The target was a DUF4375 domain-containing protein from Aneurinibacillus.

Target sequence: MAMFEEPDLLGVYCERRDKGHPEEYAFEITQKYMFNFFISNMNQLFAAEKAEVTDNMPPDEKAKLLYLKKASDREKLELIRRWYEDYKDSIYSSSGSFERAYMHRNSLLQNNEY

Starting minibinder: EEEEEEEEENRKQAAKALPKILEILKDNPGDPEIVDLAFEILKIILSAFDKDQKKKAYKAASEFNNEDIKETLLKILKKVD

Every structure and binding outcome described here was predicted by computation, and none was measured.

## Mutant 1: position 80

The first mutant had alanine in place of Val80, a residue of binder helix 4 with no persistent target contact. Predicted affinity was essentially unchanged, and the starting design remained the parent sequence. Alanine also stayed clear of the target, which probably explains the neutral result.

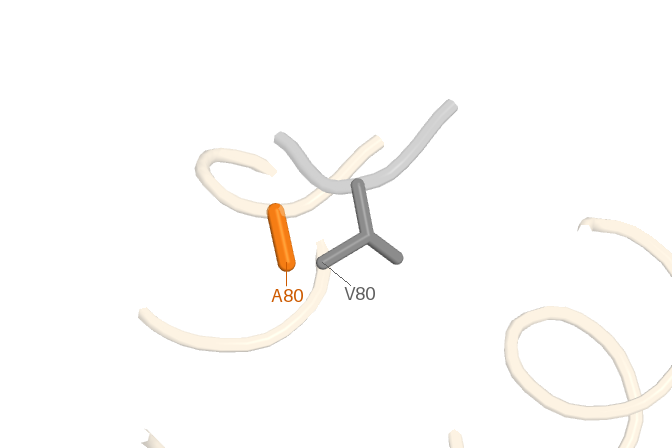
Alanine (orange) in place of Val80 (gray), with no target residue (blue in close-ups) near enough to draw. Here and below, any dashes link polar atoms that lie close in one sampled model; the text goes by what most predictions agree on, which may be fewer bonds.

## Mutant 2: positions 13 and 16

Glutamate in place of Gln13 was paired with tryptophan in place of Lys16, both in helix 1. Gln13 had touched target Ile39 and hydrogen-bonded to Asn43, which Lys16 only grazed. The mutant ranked level with the parent sequence and was not kept. Glu13 preserved the glutamine's contacts, while Trp16 lay against target Asn43, Phe46 and Ala47. Packing lost elsewhere, at target Met42 and Leu77, may have offset this gain.

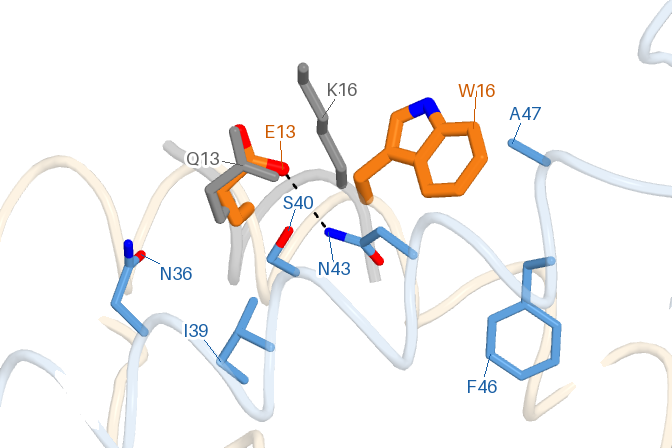
Glutamate in place of Gln13 and tryptophan in place of Lys16, with target Ile39, Asn43, Phe46 and Ala47.

## Mutant 3: position 34

Valine was introduced in place of Ile34, which rested on target Arg74 and Leu77 from helix 2. The mutation was predicted to stabilize the complex and was carried forward. Val34 touched only Arg74, but binder Ile41 now reached Leu77, and helix 1 gained polar contacts with target Lys32 and Asn36. The smaller side chain may have let the helices settle more favorably.

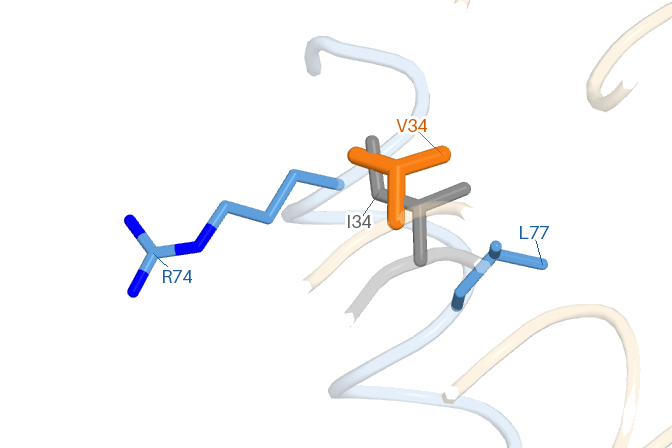
Valine in place of Ile34, with target Arg74 and Leu77.

## Mutant 4: positions 3, 6 and 14

Helix 1 received aspartate in place of Glu3, phenylalanine in place of Glu6 and leucine in place of Ala14. Glu3 had contacted target Ile29 and paired with Lys32, but lay near the like-charged Glu28. Glu6 and Ala14 had made only marginal contact.

The mutant ranked higher and became the parent sequence. Asp3 formed a salt bridge with target Arg16 and a hydrogen bond with Tyr25. Phe6 covered target Lys32, Tyr33 and Asn36, and Leu14 met target Phe35 and Ile39. Added nonpolar burial and better charge pairing plausibly contributed, although no mutation was tested alone.

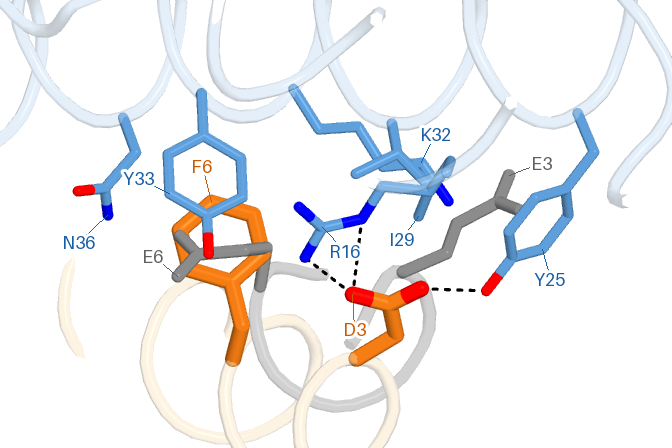
Aspartate in place of Glu3 and phenylalanine in place of Glu6, with the old binder overlaid on the new pose near target Arg16, Tyr25, Lys32 and Tyr33.

## Mutant 5: positions 20 and 37

This mutant carried glutamate in place of Lys20 in helix 1 and methionine in place of Leu37 in helix 2. Lys20 had touched target Phe46, and Leu37 target Leu77 and Arg81. The pair was expected to enhance affinity, and both mutations entered the parent sequence.

Glu20 kept the Phe46 contact and formed a salt bridge with target Lys50, despite the nearby Glu49. Met37 extended the leucine's contacts to target Glu78. The new charge pair, the flexible methionine or both could account for the gain.

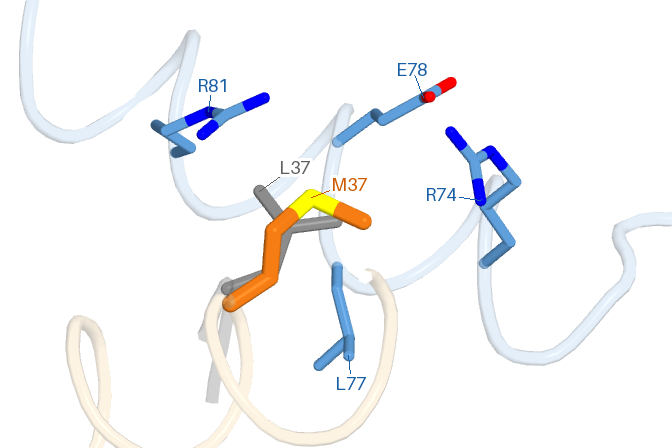
Methionine in place of Leu37, with target Arg74, Leu77, Glu78 and Arg81.

## Mutant 6: positions 7 and 40

Aspartate in place of Glu7 was combined with methionine in place of Glu40. Glu7 had leaned on target Lys32, and Glu40 had formed a salt bridge with target Arg81. The predicted effect was negative, and the parent sequence was retained. Asp7 paired with Lys32, but Met40 offered Arg81 only packing, and binder Asp3 lost its bonds to target Arg16 and Tyr25. These polar losses probably outweighed the gains.

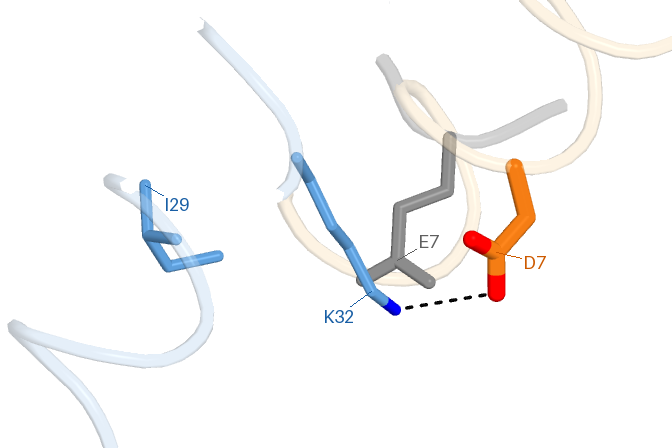
Aspartate in place of Glu7, with target Ile29 and Lys32.

## Mutant 7: positions 3, 13 and 20

The mutations were leucine in place of Asp3 and tyrosine in place of both Gln13 and Glu20. On the target, Asp3 had bonded to Arg16 and Tyr25, Gln13 to Asn43, and Glu20 to Lys50. The mutant ranked lower and was dropped. Leu3 lay against target Glu28, Ile29 and Lys32, Tyr13 added packing at target Ile39 and Asn43, and Tyr20 kept only target Phe46. The extra packing apparently did not repay the salt bridges lost at positions 3 and 20.

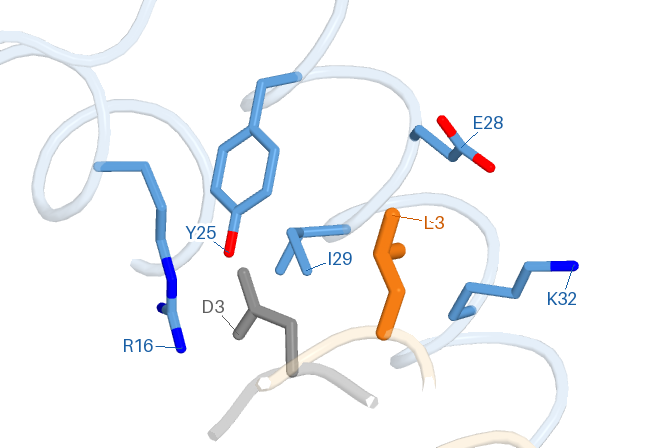
Leucine in place of Asp3, with target Arg16, Tyr25, Glu28, Ile29 and Lys32.

## Mutant 8: positions 10, 37 and 49

This mutant had leucine in place of Asn10, glutamate in place of Met37 and lysine in place of Phe49. Asn10 had hydrogen-bonded to target Asn36 and the Lys32 backbone, Met37 had covered target Leu77, Glu78 and Arg81, and the loop residue Phe49 had no lasting contact.

The combination was predicted to destabilize the complex severely and was discarded. The binder shifted, bringing Leu10 to a largely aromatic target patch around Phe35, Phe38 and Tyr84, and Asp3 lost its partners. Glu37 paired with target Arg81, while Lys49 stayed off the interface. Displacement of helix 1 was a likely cause, but could not be assigned to one mutation.

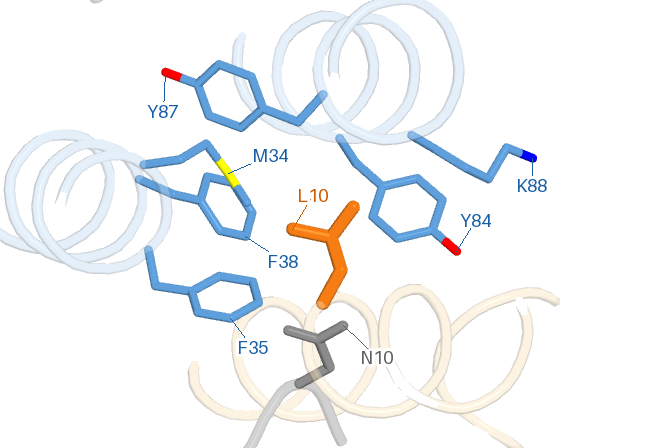
Leucine in place of Asn10, with the old binder overlaid on the new pose near target Phe35, Phe38, Tyr84 and Tyr87.

## Mutant 9: position 10

Phenylalanine was tested in place of Asn10, the hydrogen-bonding partner of target Lys32 and Asn36. The predicted effect was neutral, and the parent sequence stood. The ring lay against target Lys32, Phe35 and Asn36, while binder Leu14 lost its Phe35 contact. Packing seemed able to substitute for the hydrogen bonds without improving on them.

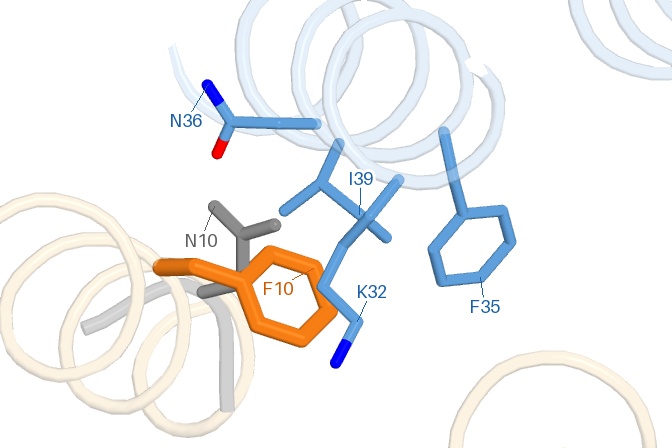
Phenylalanine in place of Asn10, with target Lys32, Phe35, Asn36 and Ile39.

## Mutant 10: positions 37 and 44

Helix 2 received glutamate in place of Met37 and asparagine in place of Ile44. The former residues had touched target Leu77, Glu78 and Arg81, and target Tyr84, respectively. The pair was expected to reduce affinity greatly and was not kept. Glu37 formed a salt bridge with Arg81 but left Glu78, and Asn44 hydrogen-bonded to Tyr84. These bonds probably failed to cover the cost of stripping water from polar groups at sites previously filled by nonpolar side chains.

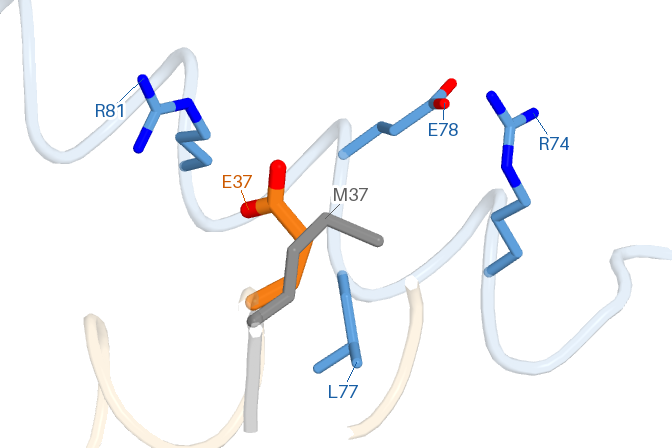
Glutamate in place of Met37, with target Arg74, Leu77, Glu78 and Arg81.

## Mutant 11: position 20

Tryptophan was introduced in place of Glu20, which touched target Phe46 and paired with Lys50. The mutant ranked lower, so glutamate stayed. Trp20 retained the Phe46 contact but could not form the salt bridge. This suggested that attraction to Lys50 mattered more than relief from the like charge of target Glu49.

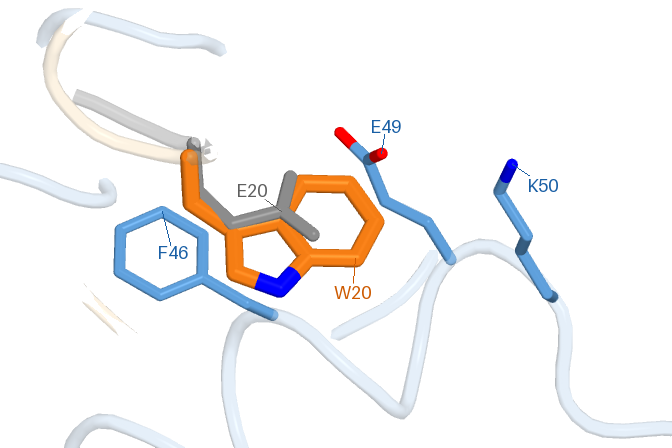
Tryptophan in place of Glu20, with target Phe46, Glu49 and Lys50.

## Mutant 12: positions 6, 20 and 24

Methionine in place of both Phe6 and Ile24 accompanied glutamine in place of Glu20. On the target, Phe6 had covered Lys32, Tyr33 and Asn36, Glu20 had paired with Lys50, and Ile24 had touched Phe46, Asp73 and Leu77. The mutations were predicted to destabilize the complex, and none was retained. Met24 additionally reached target Lys76, but Met6 lost Asn36 and Gln20 lacked the salt bridge. Either loss may have contributed.

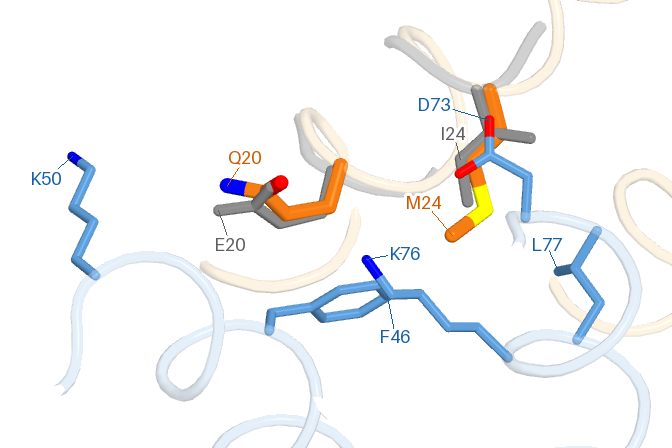
Methionine in place of Ile24 and glutamine in place of Glu20, with target Phe46, Lys50, Asp73, Lys76 and Leu77.

## Mutant 13: position 37

This mutant had tryptophan in place of Met37, which lay across target Leu77, Glu78 and Arg81. It ranked far lower and was discarded. Trp37 kept Leu77 and Arg81 but not Glu78. Binder Ile41 also lost Leu77, and binder Asn10 lost its hydrogen bonds. The rigid ring was probably too bulky for the site, disturbing contacts on both helices.

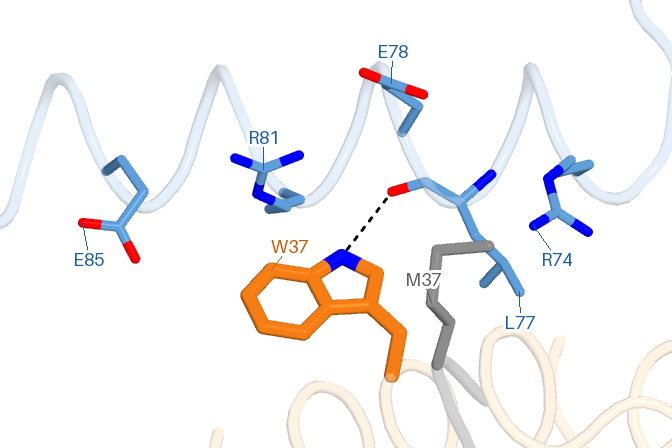
Tryptophan in place of Met37, with target Leu77, Glu78, Arg81 and Glu85.

## Mutant 14: positions 6 and 10

Tryptophan in place of Phe6 was paired with glycine in place of Asn10. Both original residues had engaged target Lys32 and Asn36. The predicted effect was negative, leaving the parent sequence unchanged. Trp6 reproduced the phenylalanine's contacts, whereas Gly10 scarcely reached the target and binder Leu14 lost target Phe35. Glycine removes side-chain interactions and tends to weaken helices, making it the likelier cause, although it was not tested alone.

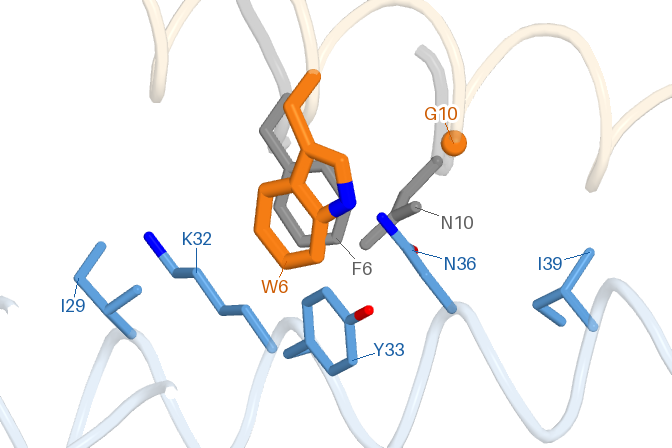
Tryptophan in place of Phe6 and glycine in place of Asn10, with target Lys32, Tyr33, Asn36 and Ile39.

## Mutant 15: positions 20 and 38

Tryptophan was introduced in place of both Glu20, the partner of target Phe46 and Lys50, and Ala38, which only brushed target Leu77. The pair was expected to reduce affinity sharply and was dropped. Both rings contacted target Met42 and Phe46, and Trp38 also met Leu77. The Lys50 salt bridge disappeared, as did helix 1 contacts with target Phe35, Ile39 and Asn43. The penalty exceeded that of Trp20 alone, suggesting that Trp38 crowded the interface.

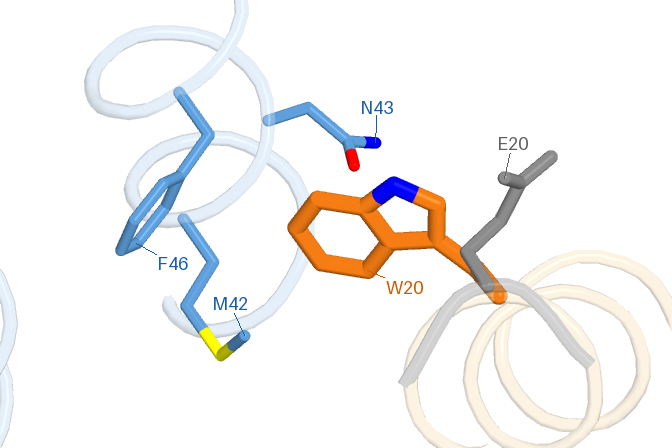
Tryptophan in place of Glu20, with the old binder overlaid on the new pose near target Met42, Asn43 and Phe46.

## Mutant 16: position 28

Histidine was tested in place of Asn28, a loop residue hydrogen-bonded to target Asp73. The ranking was about the same, and asparagine was retained. His28 preserved the hydrogen bond and also rested against Asp73, so it appeared to fill much the same role.

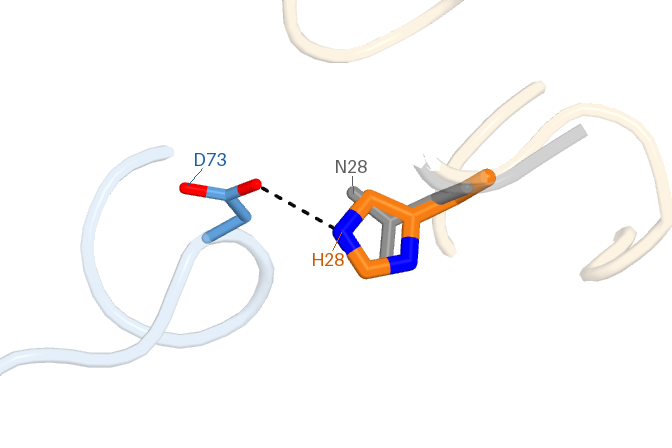
Histidine in place of Asn28, with target Asp73.

## Mutant 17: positions 3, 20 and 38

This mutant combined isoleucine in place of Asp3, leucine in place of Glu20 and tryptophan in place of Ala38. The acidic residues had paired with target Arg16 and Lys50, and Ala38 had lightly touched target Leu77. The predicted effect was strongly negative, and the mutant was set aside. The binder moved, with Ile3 lying around target Tyr25 and Ile29, Leu20 on target Phe46, and Trp38 against target Phe46 and Ile80. Loss of the original salt bridges and bulk at position 38 were both plausible causes.

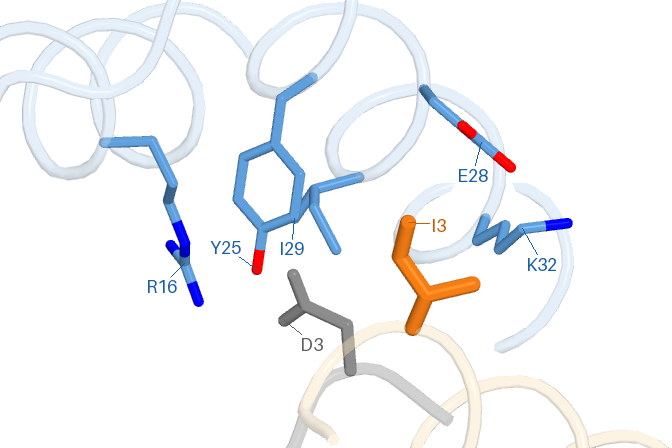
Isoleucine in place of Asp3, with target Arg16, Tyr25, Glu28, Ile29 and Lys32.

## Mutant 18: position 31

Proline was introduced in place of Asp31, which made glancing contact with target Arg74 from the loop before helix 2. The mutant ranked far lower and was not kept. Its position on the target could not be modelled reliably, so contacts offered no explanation. Proline may have distorted the loop.

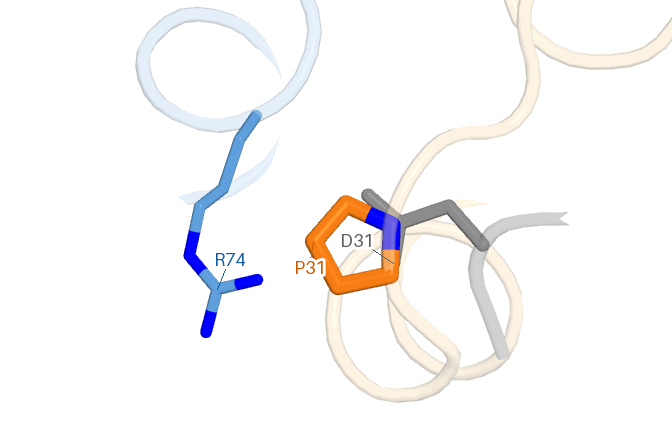
Proline in place of Asp31, with the mutant overlaid on the earlier pose near target Arg74.

## Mutant 19: position 17

Helix 1 received isoleucine in place of Ala17, which touched target Met42. No appreciable change in affinity was predicted, and alanine stayed. Ile17 additionally reached target Asn43 and Phe46, but binder Ile45 lost Met42, so the changes may have cancelled.

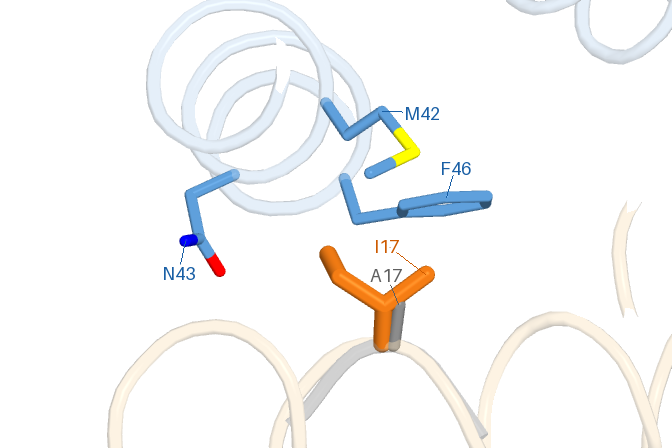
Isoleucine in place of Ala17, with target Met42, Asn43 and Phe46.

## Final design and target preferences

Mutant 5 was the best design overall and ranked far higher than the start. Its accumulated mutations gave Asp3, Phe6, Leu14, Glu20, Val34 and Met37.

Final minibinder: EEDEEFEEENRKQLAKALPEILEILKDNPGDPEVVDMAFEILKIILSAFDKDQKKKAYKAASEFNNEDIKETLLKILKKVD

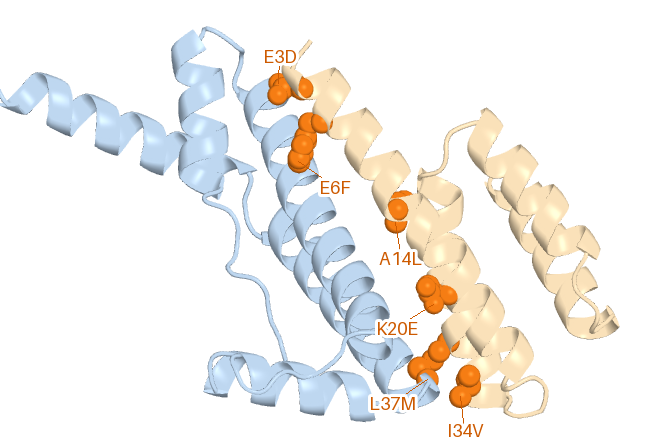
The final complex, with the target pale blue, the binder pale orange and side chains that differ from the start as orange spheres.

The predictions favored a nonpolar face across binder helices 1 and 2. On helix 1, aromatic Phe6 covered target Lys32 and Tyr33, Leu14 met target Phe35 and Ile39, and Ile21 and Ile24 met target Phe46. On helix 2, compact Val34, flexible Met37, Ile41 and Ile44 followed the target surface from Arg74 to Tyr84. Around this face, the favored design paired acidic Asp3, Glu20, Glu33 and Glu40 with target Arg16, Lys50, Arg74 and Arg81, respectively. Position 10 accepted asparagine or phenylalanine, and position 28 either of the hydrogen-bond donors tried.

The predictions disfavored tryptophan at binder positions 20 and 37 and proline at 31. Combined mutants also argued, less directly, against bulk at 38, polar residues at 37 and 44, glycine at 10 and loss of the charges at 3 and 40. Mutants with larger side chains at 16 or 17 brought no predicted benefit, suggesting that fit and charge pairing mattered more than added contact alone.